User: Which surface of the target does this antibody Fv cover? The target is a putative ATP-dependent zinc protease domain-containing protein from Cyclobacterium.

Target: MEKTIIGRKEKIDLPEWNIIAINAKIDTGAYNCSIHATSVKEVIKDNRKELEVILLDPEDERYTGKTININNYKIKKVKNSFGQIEKRFLIKTMMTLGGQQFKAGFTLSDRGKMKNNVLLGRKILAGRFLVDVEKVNLTKAE

Starting binder: VH: QVQLVQSGAEVKKPGASVKVSCKAFGYNFTDYRMHWVRQAPGQGLEWVGWIFPLAGITNYAQKFQGRVTMTRDTSISTAYMELSRLRSDDTAVYYCARTGRGTNVIAIWGQGTMVTVSS VL: DIQMTQSPSSVSASVGDRVTIACRASESIRSYLNWYQQRPGKAPQLLIYAADNLASGVPSRFSGSGSGTDFTLTINSLQPEDFATYYCQQSFYFPTTFGGGTKLEIK

Co-folded model of the target and the binder:
Amino acid sequence: MEKTIIGRKEKIDLPEWNIIAINAKIDTGAYNCSIHATSVKEVIKDNRKELEVILLDPEDERYTGKTININNYKIKKVKNSFGQIEKRFLIKTMMTLGGQQFKAGFTLSDRGKMKNNVLLGRKILAGRFLVDVEKVNLTKAE
Amino acid sequence: QVQLVQSGAEVKKPGASVKVSCKAFGYNFTDYRMHWVRQAPGQGLEWVGWIFPLAGITNYAQKFQGRVTMTRDTSISTAYMELSRLRSDDTAVYYCARTGRGTNVIAIWGQGTMVTVSS
Amino acid sequence: DIQMTQSPSSVSASVGDRVTIACRASESIRSYLNWYQQRPGKAPQLLIYAADNLASGVPSRFSGSGSGTDFTLTINSLQPEDFATYYCQQSFYFPTTFGGGTKLEIK
Repeated sequence: MEKTIIGRKEKIDLPEWNIIAINAKIDTGAYNCSIHATSVKEVIKDNRKELEVILLDPEDERYTGKTININNYKIKKVKNSFGQIEKRFLIKTMMTLGGQQFKAGFTLSDRGKMKNNVLLGRKILAGRFLVDVEKVNLTKAE
Repeated sequence: QVQLVQSGAEVKKPGASVKVSCKAFGYNFTDYRMHWVRQAPGQGLEWVGWIFPLAGITNYAQKFQGRVTMTRDTSISTAYMELSRLRSDDTAVYYCARTGRGTNVIAIWGQGTMVTVSS
Repeated sequence: DIQMTQSPSSVSASVGDRVTIACRASESIRSYLNWYQQRPGKAPQLLIYAADNLASGVPSRFSGSGSGTDFTLTINSLQPEDFATYYCQQSFYFPTTFGGGTKLEIK
């Protein structure tokens, strides 16, 4: 089956979070996708661990300020550029890209404002997409 | 130039509904969320909710949930706010307002629509 | 919901004065605090966003500061056109909320 050609930046939907037509940058240097989160807290409710997440940044037009509760997540330990071990949460959600819909894993960043709130890593590209680095928004459809 | 032009003043009786329109000029209507904010005479600003015109997704303040409906017509770049079961304390100027360029902050305001609810 | 408390509720000042208006949030909103100016009979206008960023076209005599729960708006050389009501607004938590306003009267 032939892979769909996408640009180095594309619009995606994250329908389970009511995030529609958000700009995403392809980042072939990363394995997992990432999404910016202004707040990420691990909390205990009813003797269970959950995440309380506020996705994106208030400067993003898709930002709502609502807390999303997530009870199915993983913790990944990654080494930063200074050699320090960081803990990052990995969560999964449905994503629409290039006319395809599939589950994708997103690491959460709770650091300050980022230039691109959504980065798409190699894991979702493999077997699905070829990236044309000269193009943007090849798959923008209404 | 970016501009929001609202429908004219309305006088309503308690129990009626009102629908205020907000026509957008000078930008791509579907790219920005549209907020609605009201101000009772001599009072402060109260947020009612927003609509994202591209998808029609809405979020309302809890106070208005069940009484407010926000819609849009993308073919004429117009947003609407309908408030039902009006009470005298719904008397206010109702503003539509768009986010600013490059920010999710309310920045560009319509001229306001006075809605008077009197028995 | 996040309560936004403005003080004072009104202030009288002379042209050329320095005026400071305070806004306090009931919980930390980091730096996500906006200021609006509303002249009599007019719609509000964005003045400052994200605590200390002037909106386009706003004179440099206006400045904002603060983070967390405590914020200030400062006007450093009051002009006659600054007679207005000023509102703060937090844009960090749903639902977004406004302060009660501060009316600035020119002596």

Reply: Mainly the loop from Asp57 to Lys66, with its acidic stretch, plus nearby Asn18, Ile20, Thr38 and Ile54. Binder residues are marked VH or VL and numbered sequentially along each chain; unmarked residues are the target's. All structures and binding outcomes here are computed predictions, not experimental findings.

User: I'm tempted to drop VL Y32N+Y93W. Would I miss a better binder?

Reply: VL Tyr32 hydrogen-bonds to Asp57 and rests on Pro58, while VL Tyr93 meets Ile54. Drop it; predicted binding declines sharply. No reliable pose emerges, and either edit could be responsible.

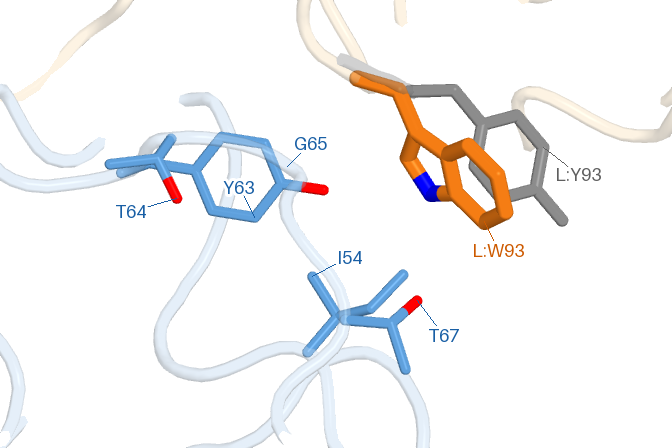
VL Y93W is overlaid on the earlier pose near Ile54 and Tyr63, with the old side chain gray, the new orange and target residues blue. These views use one predicted model apiece and draw its polar contacts as dashes; the text follows the consensus of the predictions, so the two can differ.

User: Would VH R33N+A55W+T103K+N104F make a stronger or weaker binder?

Reply: VH Arg33 hydrogen-bonds to the Glu61 and Tyr63 backbone, VH Ala55 touches Ile20, and VH Thr103 and Asn104 skim the acidic stretch. Much weaker, by prediction. The placement becomes uncertain, perhaps through lost bonds or added bulk.

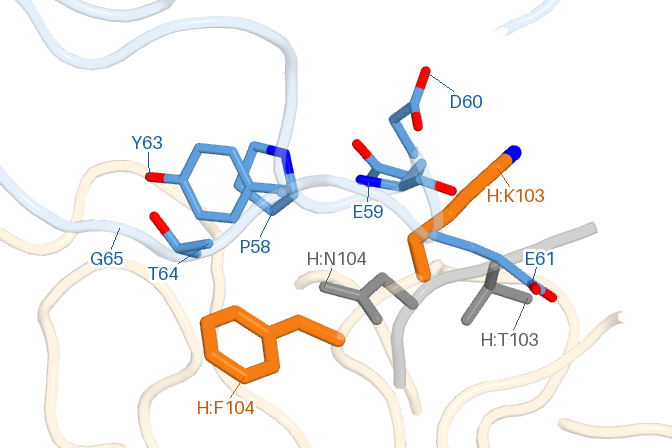
VH N104F+T103K is overlaid on the earlier pose beside Pro58 to Glu61.

User: What outcome is expected for VL R30E+Y93R?

Reply: VL Arg30 in CDR-L1 hydrogen-bonds to the Thr38 backbone, and VL Tyr93 in CDR-L3 covers Ile54. Binding is expected to be severely impaired. The complex is unresolved, though an added acid may suit this acidic surface poorly.

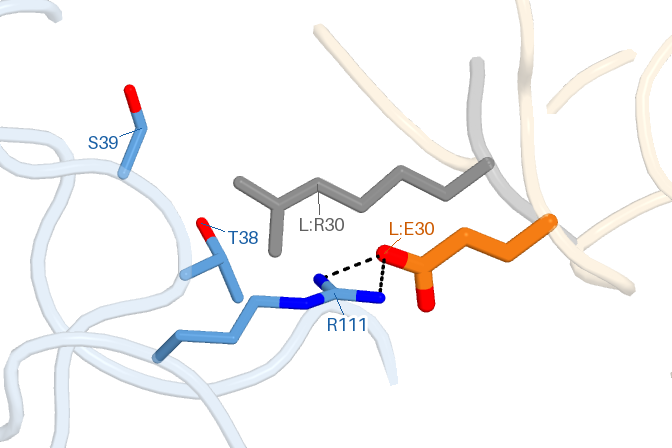
VL R30E appears with Thr38, Ser39 and Arg111.

User: Would skipping VL F92L cost me a better binder?

Reply: VL Phe92 lays its ring against Thr38 and Pro58, and its backbone bonds to Tyr63. No, predicted binding falls steeply. There is no dependable pose, suggesting the ring matters in this sequence background.

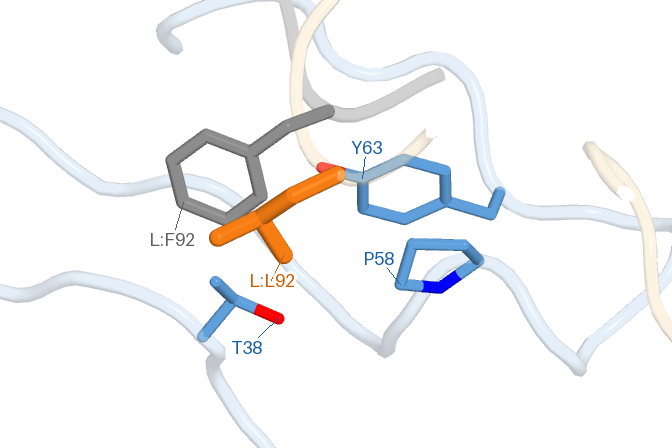
VL F92L appears with Thr38, Pro58 and Tyr63.

User: Stronger or weaker with VH Y32P+T99D + VL F92E+F94Y?

Reply: VH Tyr32 grazes Glu61, and VH Thr99 has no steady partner. VL Phe92 covers Thr38 and Pro58, while VL Phe94 lies along Gly65 and Lys66, pairing backbones with Gly65. Far weaker in the model. Without a settled pose, I can't separate the causes.

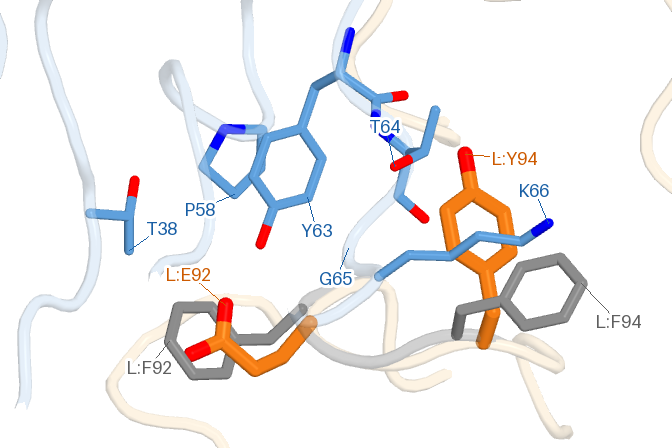
VL F92E+F94Y is overlaid on the earlier pose near Pro58, Gly65 and Lys66.

User: Report the expected outcome of VH F52L + VL Y32F.

Reply: VH Phe52 leans on Arg62, and VL Tyr32 engages Asp57 and Pro58. Predicted binding is greatly impaired. New contacts are uncertain; the lost ring, the lost hydroxyl or their combination might explain it.

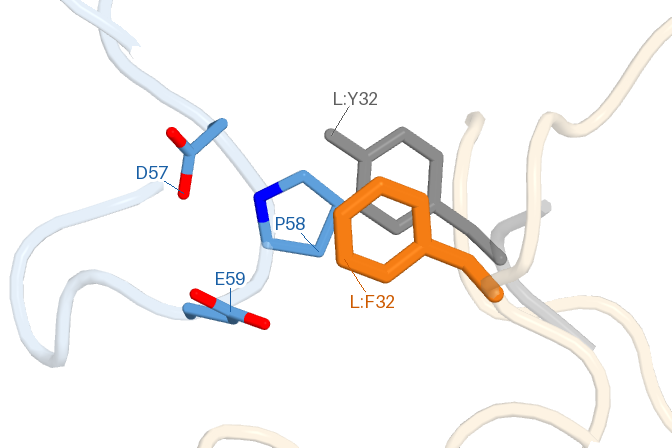
VL Y32F appears with Asp57, Pro58 and Glu59.

User: I'm tempted to drop VL R30Y. Would I miss anything?

Reply: It replaces the arginine that reaches the Thr38 backbone. No, modelled binding is far worse. The pose is again unreliable, so both replacements of VL Arg30 fit a need for a long, positive hydrogen-bond donor.

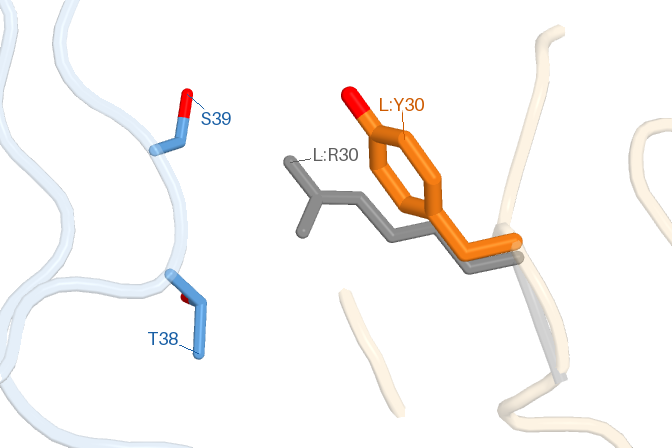
VL R30Y appears with Thr38 and Ser39.

User: Would VL Y32F alone be stronger or weaker?

Reply: It removes the hydroxyl from the tyrosine bonded to Asp57. Stronger, by prediction, and this becomes the working design. The ring keeps Pro58 and adds Glu59, so packing seems to matter more than that bond. This also casts suspicion on VH F52L in the earlier pair.

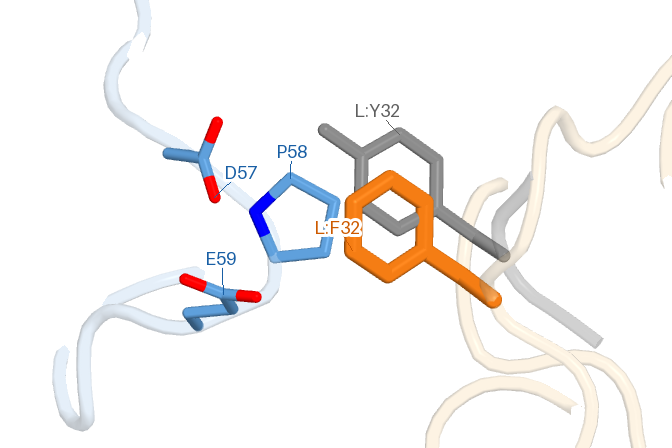
VL Y32F is shown beside Asp57, Pro58 and Glu59.

User: How should VH R33V+A55F+I57N+T103Y compare with that working design?

Reply: VH Arg33 bonds to the Tyr63 backbone, VH Ala55 and Ile57 share Ile20, the latter also touching Asn18, and VH Thr103 brushes Glu59 and Glu61. Expect greatly impaired binding. No clear pose forms, possibly because a donor disappears and the nonpolar patch is disturbed.

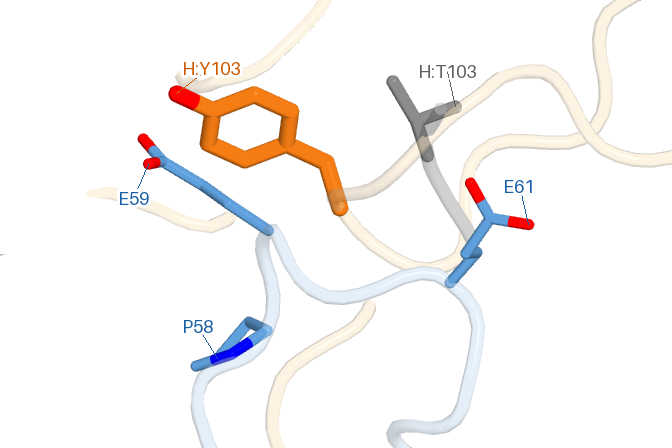
VH T103Y is overlaid on the earlier pose near Pro58, Glu59 and Glu61.

User: Can I drop VH F52Q without missing a better binder?

Reply: VH Phe52 is the CDR-H2 ring against Arg62. You can; predicted binding declines. Glutamine finds no lasting contact, and VH Ala55 loses Ile20. A flat ring probably supports arginine better than glutamine or leucine does.

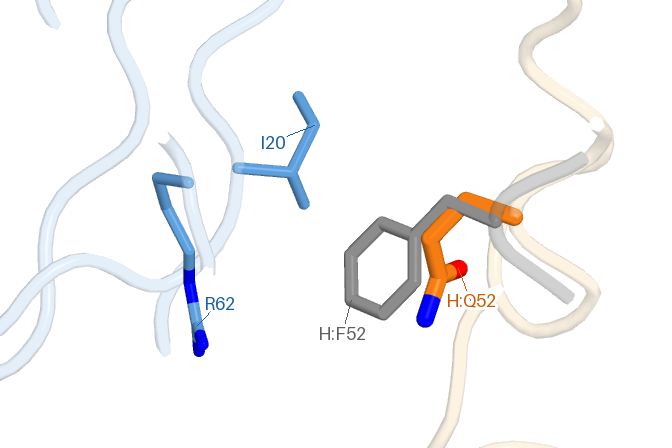
VH F52Q appears with Ile20 and Arg62.

User: Would you call VH Y32L+R33K + VL F32Y+F92L stronger or weaker?

Reply: VH Tyr32 has no stable contact, and VH Arg33 bonds to the Tyr63 backbone. VL Phe32 touches Pro58 and Glu59, and VL Phe92 engages Thr38, Pro58 and Tyr63. Stronger in the model, so all four edits enter the working design.

VH Leu32 now rests against Glu61, and VH Lys33 keeps the Tyr63 bond. In CDR-H3, the VH Gly102 backbone bonds to Glu61, while VH Asn104 pairs backbones with Glu59 and touches Tyr63. VL Tyr32 and Leu92 both meet Pro58. The VH gains may offset VL F92L, which is harmful alone, but no edit is isolated here.

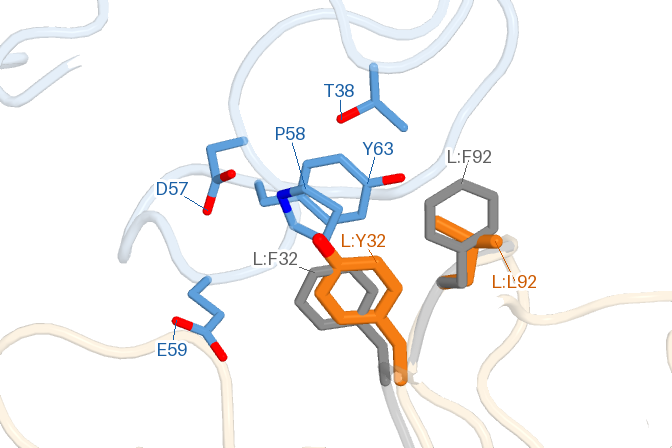
VL F92L+F32Y appears with Thr38, Asp57, Pro58 and Tyr63.

User: What is expected of VH K33N?

Reply: VH Lys33 donates a hydrogen bond to the Tyr63 backbone. Predicted binding is impaired. Asparagine bonds to the Glu61 backbone instead, VH Leu32 loses Glu61, and VH Asn104 loses its Glu59 bond and Tyr63 contact. Reach and positive charge probably both help here.

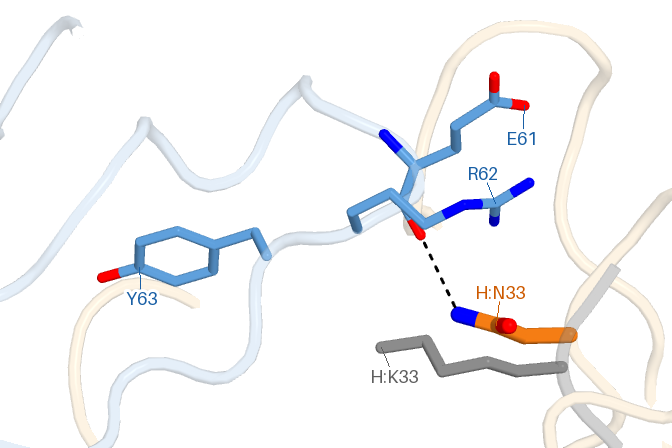
VH K33N appears with Glu61, Arg62 and Tyr63.

User: Would dropping VH D31S mean missing a better binder?

Reply: VH Asp31 bonds to Arg62 through its own backbone. No, computed binding declines. Serine only grazes Glu61 and Arg62, VH Phe52 and Ile57 lose Ile20, and VH Asn104 loses Tyr63. Aspartate may help position CDR-H1 near the positive Arg62.

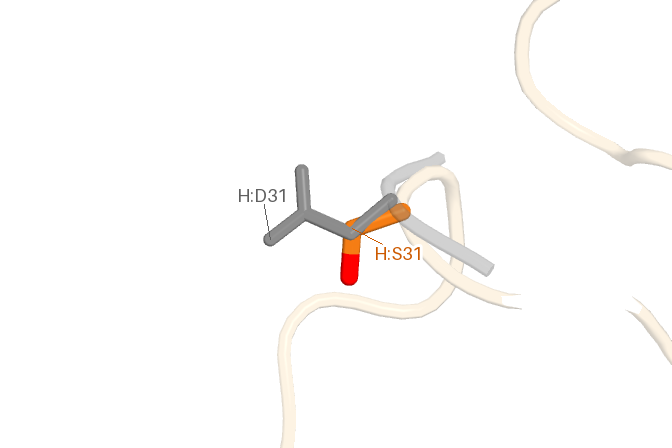
VH D31S is shown with no target residue close enough to draw.

User: Stronger or weaker with VH G102D + VL S91K?

Reply: The VH Gly102 backbone bonds to Glu61, and VL Ser91 hardly reaches Tyr63. Stronger, by prediction, and both join the working design.

VL Lys91 lies against Pro58 and bonds to its backbone, while VH Lys33 gains bonds and packing with Glu61. VH Asp102 merely brushes Glu59, VH Phe52 loses Ile20, and VH Asn104 gives up its Glu59 bond and Tyr63 contact. The new lysine plausibly suits the acidic loop, but this trial can't assign credit.

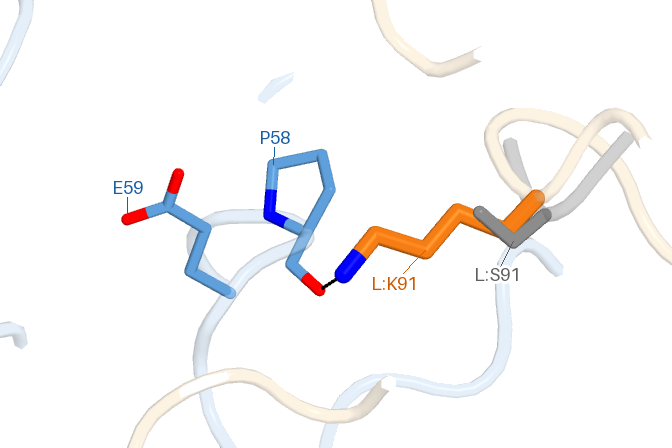
VL S91K appears with Pro58 and Glu59.

User: Report the expected outcome of VH N104V.

Reply: VH Asn104 now bonds to the Pro58 and Asp60 backbone and nestles against Glu59 to Glu61. Expect impaired binding. Valine still touches Glu59 and Glu61, but its side chain can't hydrogen-bond, which likely explains the loss.

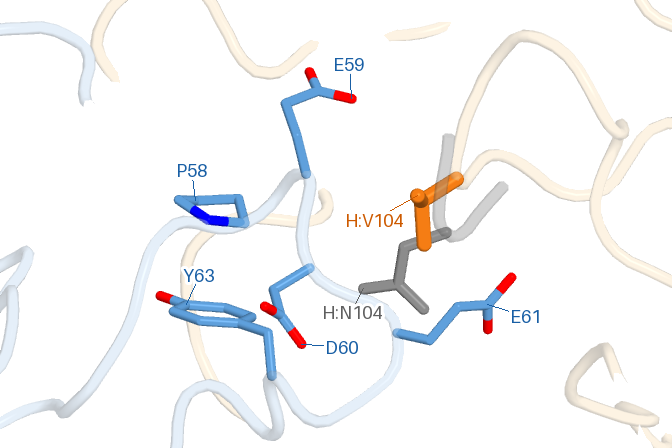
VH N104V appears with Pro58 to Glu61 and Tyr63.

User: I'm tempted to drop VH L32Y. Would I miss a better binder?

Reply: VH Leu32 sits against Glu61. No, predicted binding is about the same, so leucine stays. Tyrosine only skims Glu61, but VH Thr99 packs there, VH Asn104 pairs backbones with Glu59, and VL Lys91 forms a salt bridge to Glu59. These shifts may cancel out.

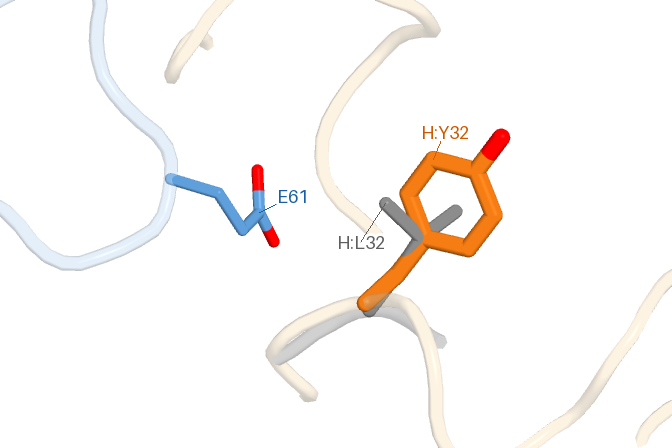
VH L32Y appears with Glu61.

User: Which design ranks highest overall?

Reply: The one carrying VH Y32L+R33K+G102D + VL S91K+F92L, with VL position 32 back to tyrosine. It is predicted to bind far better than the start, with a confidently modelled interface.

Sequence: VH: QVQLVQSGAEVKKPGASVKVSCKAFGYNFTDLKMHWVRQAPGQGLEWVGWIFPLAGITNYAQKFQGRVTMTRDTSISTAYMELSRLRSDDTAVYYCARTGRDTNVIAIWGQGTMVTVSS VL: DIQMTQSPSSVSASVGDRVTIACRASESIRSYLNWYQQRPGKAPQLLIYAADNLASGVPSRFSGSGSGTDFTLTINSLQPEDFATYYCQQKLYFPTTFGGGTKLEIK

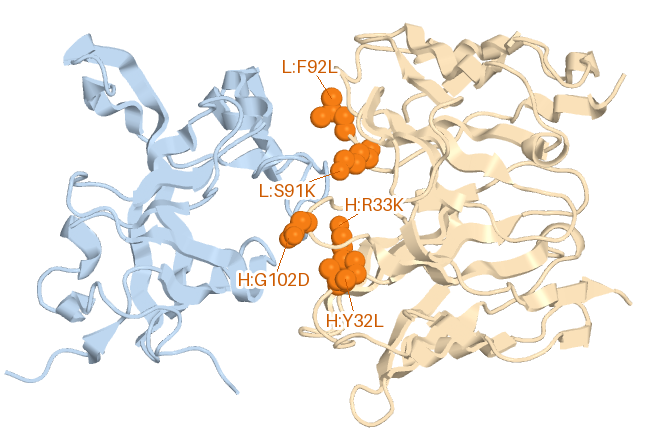
The whole complex shows the target pale blue, the binder pale orange and side chains differing from the start as orange spheres.

User: What does this target want from a binder?

Reply: The predictions favor hydrogen-bond donors that reach the backbone of the Pro58 to Tyr63 stretch: VH Lys33, VH Asn104 and, tested only in a pair, VL Lys91. Around them, they favor aromatic rings at VH 52 against Arg62 and VL 32 against Pro58, and keeping VH Asp31 and VL Arg30. VH 32 accepts leucine or tyrosine.

Largely nonpolar contacts complete the interface, though none is tested alone: VH Trp50 on Thr64, VH Ala55 and Ile57 on Ile20, VL Tyr93 on Ile54, and VL Phe94 on Gly65 and Lys66.

The predictions disfavor a short side chain at VH 33, a nonpolar one at VH 104, losing the ring at VH 52, and shrinking VL Phe92 without accompanying edits.